# Mutating a minibinder against the putative N-acetyltransferase YjcF

Target, putative N-acetyltransferase YjcF from Bacillaceae: MTIETIVAKTDEQIQDALKVRTEVFVVEQQISKDLEFDGLDNECFHFVAYDGEQPIAAGRLREIDSNGKVQRICVRKDYRGKQIGNDIMHLIHKTAKENGIHQLVLHAQESAIPFYEKLGYHISSEIFYEAGIPHAEMKITLI

Starting binder: QSSNFRFLKTMLKNYAGYTDEDMAEIEKDYEDIKKDKNQKEAWKKFFEKYMGMVLTDEQAELLAEVFAKQ

Every structure and outcome here is computed, and none comes from a measurement.

1. S3L and F7D alter helix 1 of the starting binder, which has no reliable placement on the target and so no assignable contacts. Is this candidate predicted to bind more tightly than the start? Prediction: No; binding is weaker. The candidate cannot be placed either, so contacts do not explain the decline. The starting sequence stays.

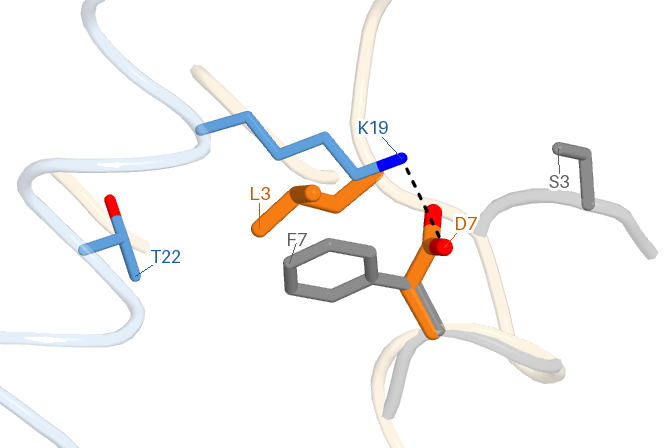
Binder mutations F7D and S3L near target K19 and T22, designs superimposed, with old side chains gray, new ones orange and target residues blue. Dashes in these pictures mark polar contacts in a single prediction; only those that persist from model to model count as bonds in the text.

2. L62A and F67M change two hydrophobic residues in binder helix 4, neither with a defined partner. Do they reduce predicted affinity? Prediction: Yes, they reduce it. The binder still finds no dependable position, leaving the cause unclear, and both mutations are dropped.

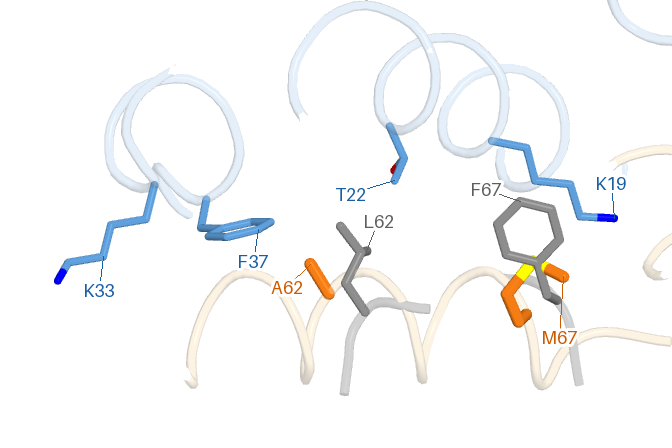
Binder mutations L62A and F67M with target K19, T22, K33 and F37.

3. E61D shortens an acid and L62I moves a side-chain branch toward the backbone, at helix 4 positions with no established contacts. How does this candidate stack up against the start on modelled binding? Prediction: Ahead of it. The binder now has a credible placement, with I62 against target F37 and D61 lacking a steady partner. Isoleucine may fit that aromatic surface better, though the mutations are not tested separately. Both enter the best design so far.

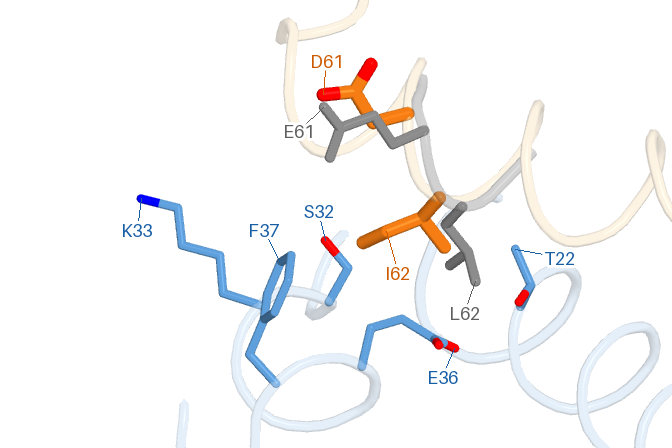
Binder mutations L62I and E61D with target T22, K33, E36 and F37.

4. F7Q replaces a binder ring lying among target K19, V20, E23, P55 and R76, at a position with backbone hydrogen bonds to target Q54 and R76. V66Y enlarges a helix 4 residue that touches target K19 and bonds through its backbone to target Q15. Is the candidate expected to be a stronger binder than the best design so far? Prediction: No, far weaker. No reliable complex emerges. Glutamine may leave the ring's space poorly filled, or tyrosine may crowd its neighbours. Neither is kept.

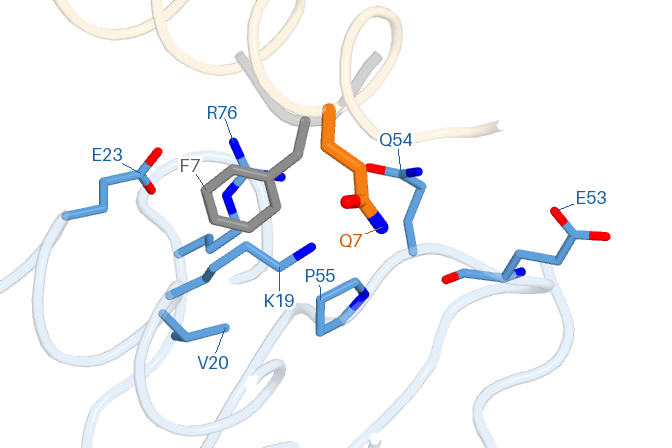
Binder mutation F7Q among target K19, V20, E23, P55 and R76, designs superimposed.

5. R6L changes a helix 1 residue resting on target Q54, and V66I extends the binder valine beside target Q15 and K19. Is binding predicted to be tighter than in the best design so far? Prediction: No; it is weaker. Binder L6 and I66 still touch target Q54 and K19, respectively, but the bond to Q15 disappears. Binder Q59 leaves target V26 and binder L63 leaves target T22, while binder E58 gains a salt bridge to target K33. Helix 4 may have shifted, but the cause is uncertain. The pair is discarded.

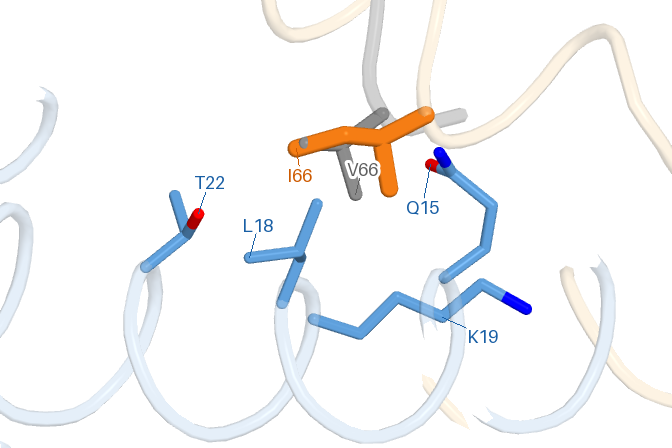
Binder mutation V66I with target Q15, L18, K19 and T22.

6. In binder helix 4, E58K reverses a charge that grazes target K33, and L63H replaces a leucine lying against target T22. Does the pair reduce computed affinity? Prediction: Yes, sharply. The binder loses its defined placement. Repulsion between lysines or burial of a polar histidine could be responsible, and neither mutation goes forward.

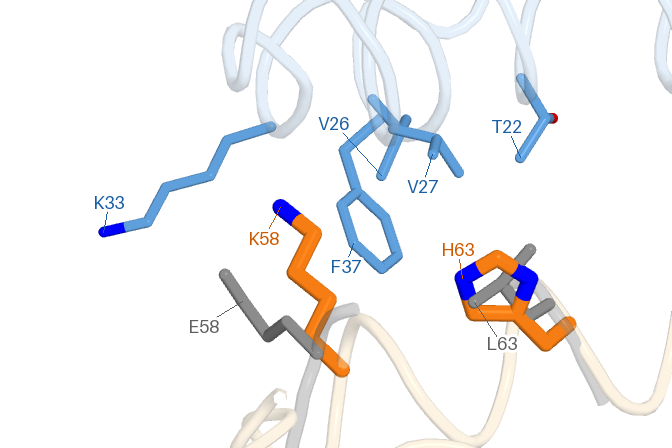
Binder mutations L63H and E58K near target T22, V26, V27 and K33, designs superimposed.

7. E65M removes a charge from a helix 4 position that only brushes target Q15. How does it compare with the best design so far on predicted binding? Prediction: Roughly level. Binder M65 likewise skims Q15, and the mutation is not adopted. Binder Q59, L63 and V66 lose the same links to target V26, T22 and Q15 as in candidate 5, suggesting that those losses alone do not explain that earlier decline.

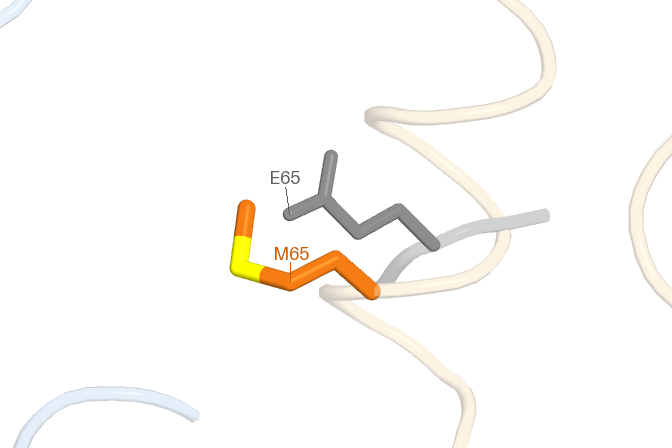
Binder mutation E65M, with no target residue near enough to draw.

8. In binder helix 1, S3N replaces a serine hydrogen-bonded to target Q54. Y15E replaces a tyrosine that lies against target E23, V27 and E28 and hydrogen-bonds to E28. Is this a stronger predicted binder than the best design so far? Prediction: No, much weaker. The complex becomes uncertain and the candidate is set aside. Exchanging a ring for an acid beside two target acids is a plausible cause, although S3N may contribute.

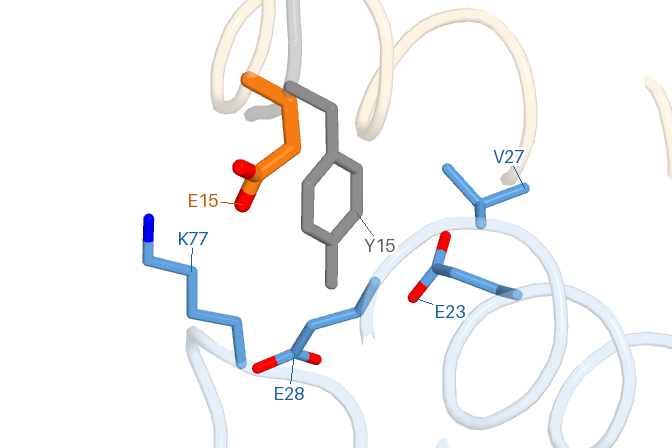
Binder mutation Y15E with target E23, V27, E28 and K77, designs superimposed.

9. N4D turns an amide into an acid where binder helix 1 hydrogen-bonds to target K19. Is the candidate modelled to bind more tightly than the best design so far? Prediction: Yes, it binds more tightly. Binder D4 forms a salt bridge with that lysine. This mutation stands alone, and the gain probably comes from adding charge attraction with almost no change in shape. N4D is carried forward.

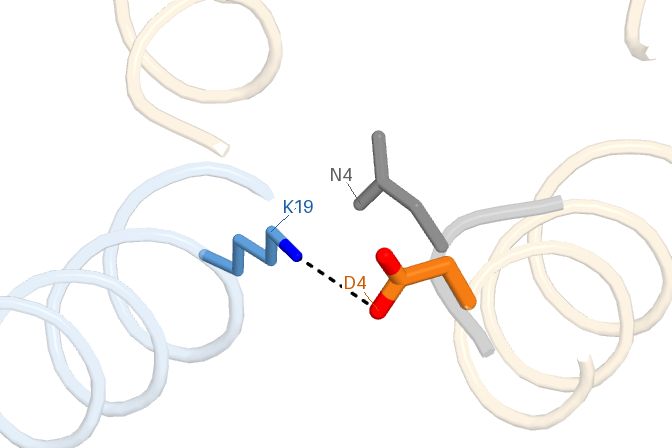
Binder mutation N4D beside target K19.

10. Y15R puts a positive charge in place of the binder ring touching target E23, V27 and E28, while L55I reshapes a binder loop residue on target V27. Do they lower expected affinity? Prediction: Yes, greatly. No trustworthy placement remains, and both are dropped. With both charges now tried at binder position 15, the ring and its hydrogen bond may matter more than charge matching, though each test includes a second mutation.

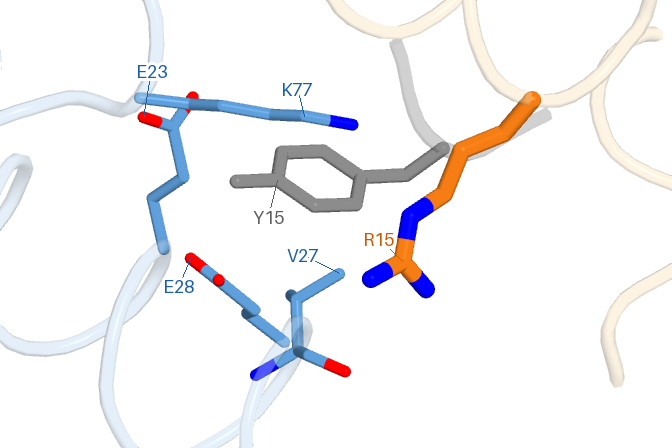
Binder mutation Y15R with target E23, V27, E28 and K77, designs superimposed.

11. E58D shortens a binder acid now close to the like charge of target D34. Q70L makes the binder's terminal residue, which touches target K19, hydrophobic. Where does the candidate stand against the best design so far on computed binding? Prediction: Ahead of it. Binder D58 just reaches target K33 and binder L70 rests on target Q15, while binder Q59 loses a hydrogen bond to the backbone of target V26. Reduced repulsion, new terminal packing or both may account for the gain. Both mutations are kept.

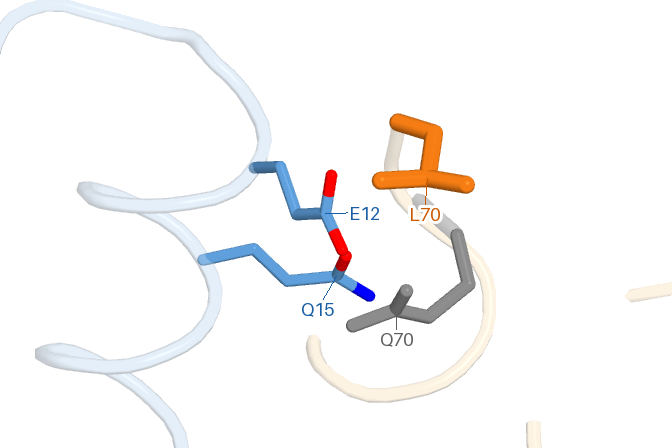
Binder mutation Q70L near target E12 and Q15, designs superimposed.

12. E65M replaces a binder glutamate now in faint contact with target K33, and F67W enlarges a helix 4 ring lying on target K19. Is the candidate predicted to be stronger than the best design so far? Prediction: Yes, far stronger. Binder M65 meets target F37, and binder W67 stays on K19. Binder I62 adds contact with target T22 and E36, and binder S3 with target E53, although binder F7 loses its backbone bond to target Q54 and binder L70 leaves target Q15. Fuller nonpolar packing is a likely reason. E65M alone makes little difference in candidate 7, but there it has another background and misses F37, so W67 cannot take sole credit. Both go forward.

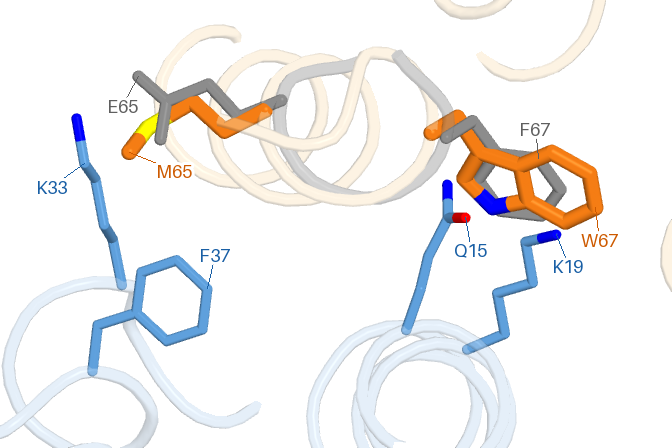
Binder mutations F67W and E65M with target Q15, K19, K33 and F37.

13. T10E places an acid where binder helix 1 touches target R76. V66H replaces the binder valine now nestled among target L18, K19 and F37, with a backbone bond to target Q15. Is tighter binding expected than for the best design so far? Prediction: No; binding is much weaker. The candidate cannot be positioned reliably and is rejected. Glutamate might attract R76, but histidine may be too large and polar for the valine's niche; their effects cannot be separated.

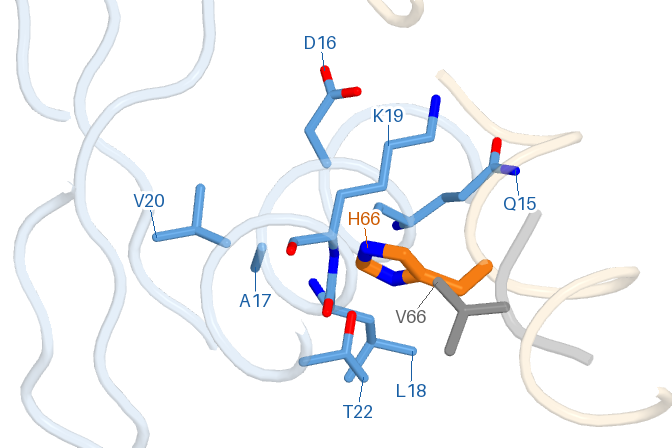
Binder mutation V66H among target Q15, L18, K19 and T22, designs superimposed.

14. D58Y and D61S remove two acids from binder helix 4, the first grazing target K33 and the second now forming a salt bridge with it. Do they reduce modelled affinity? Prediction: Yes, substantially. Binder Y58 lies against K33, but S61 has no lasting partner. Binder Y15, M51 and V54 lose links to target K77, V27 and Q30, respectively, though binder F7 regains its backbone bond to target Q54. Packing against the lysine probably cannot replace the lost charge pairing. Both aspartates stay.

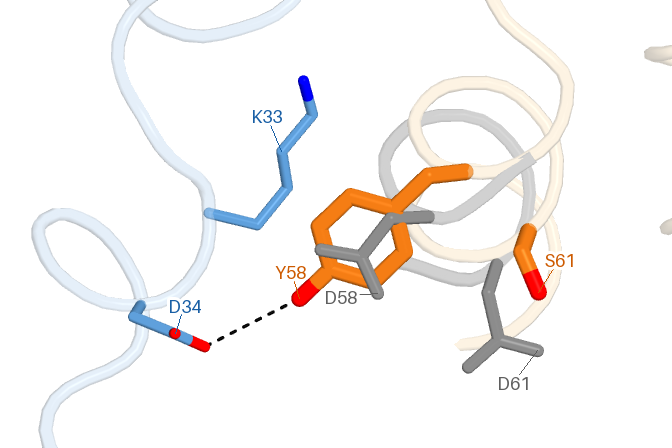
Binder mutations D58Y and D61S beside target K33 and D34.

15. F7M replaces the binder ring among target K19, V20, E23, P55 and R76, and Y15V replaces the one against target E23, V27, E28 and K77. How does this candidate stack up against the best design so far on predicted binding? Prediction: Far behind it. Binder M7 keeps those neighbours except E23, whereas V15 reaches only V27 and loses the hydrogen bond to E28. Binder T10, N14 and I62 also lose packing against target R76, K77 and E36, respectively. Hydrophobicity alone seems insufficient for at least one of these sites, and both rings are retained.

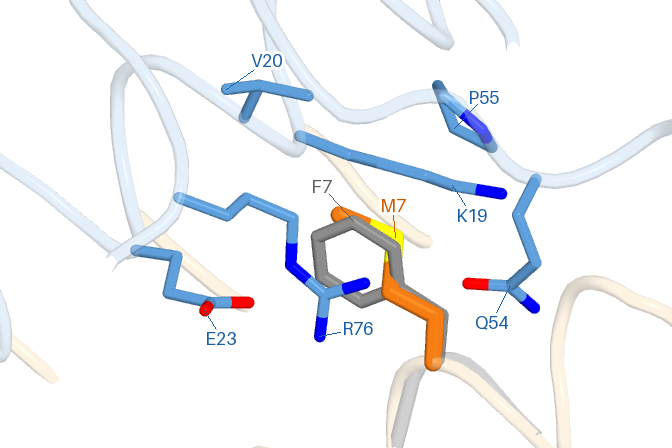
Binder mutation F7M among target K19, V20, E23, P55 and R76.

16. F7Y adds a hydroxyl to the binder ring surrounded by target K19, V20, E23, P55 and R76, while L55F enlarges the binder loop residue on target V27. Is this a stronger computed binder than the best design so far? Prediction: No, far weaker. Binder Y7 keeps its neighbours and adds hydrogen bonds to target E23, the backbone of target K19 and, through its own backbone, target Q54. Binder F55 still touches V27, but binder S3 and L63 lose packing against target E53 and V26. These contacts do not readily explain so large a drop; burying the hydroxyl or accommodating F55 may be costly. Neither is adopted.

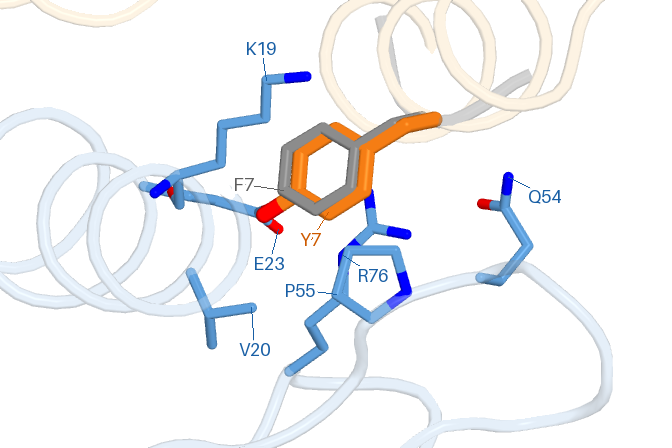
Binder mutation F7Y among target K19, V20, E23, Q54, P55 and R76.

17. M11K introduces a positive charge where binder helix 1 lies on target E23. V66F puts a ring at the binder position bordered by target Q15, L18, K19 and F37. Is the candidate predicted to bind more tightly than the best design so far? Prediction: No; binding is far weaker. No dependable arrangement is found, and the pair is dropped. Every larger residue tried at binder position 66 accompanies a decline, which suggests limited room, although none is tested alone.

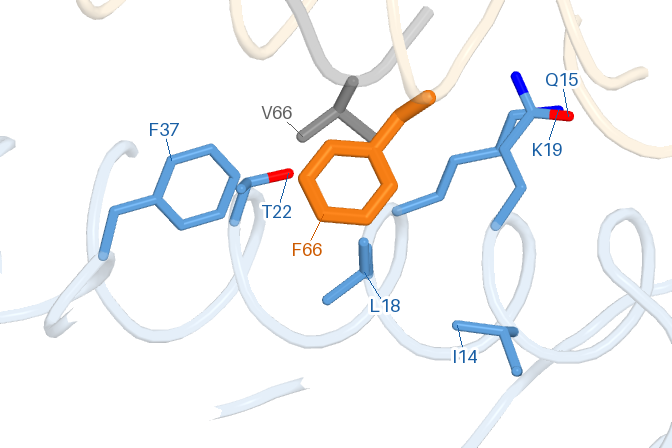
Binder mutation V66F among target Q15, L18, K19, T22 and F37, designs superimposed.

The best design overall is candidate 12, carrying N4D, E58D, E61D, L62I, E65M, F67W and Q70L. Its interface is modelled with confidence, and its predicted binding is far better than that of the start.

Final binder: QSSDFRFLKTMLKNYAGYTDEDMAEIEKDYEDIKKDKNQKEAWKKFFEKYMGMVLTDDQADILAMVWAKL

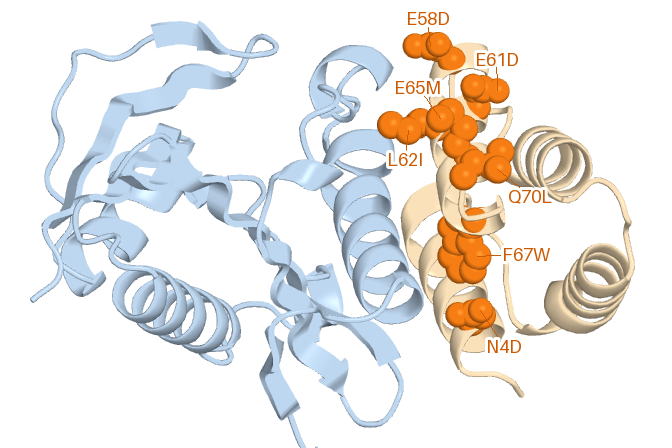
The final complex, with the target pale blue, the binder pale orange and side chains that differ from the start as orange spheres.

For this target, the predictions favor two aromatic anchors on binder helix 1: phenylalanine at position 7, among target K19, V20, E23, P55 and R76, and tyrosine at 15, covering target V27 and hydrogen-bonding to target E28. Binder S3 and N14 add hydrogen bonds to target Q54 and D78. Short acids suit the target's lysines, with binder D4 facing K19 and binder D61 and D58 near K33. Of all the gains, only that of N4D is traced to a single mutation.

On helix 4, the predictions favor closely fitted nonpolar side chains. Binder I62, M65 and a compact V66 gather around target F37, binder W67 lies along target K19, and binder L63 joins M51 and L55 over target V27. They disfavor replacing either aromatic anchor, enlarging position 66 or removing the acids near target K33, although these warnings all rest on paired mutations. Extra hydrogen bonds do not by themselves ensure better predicted binding.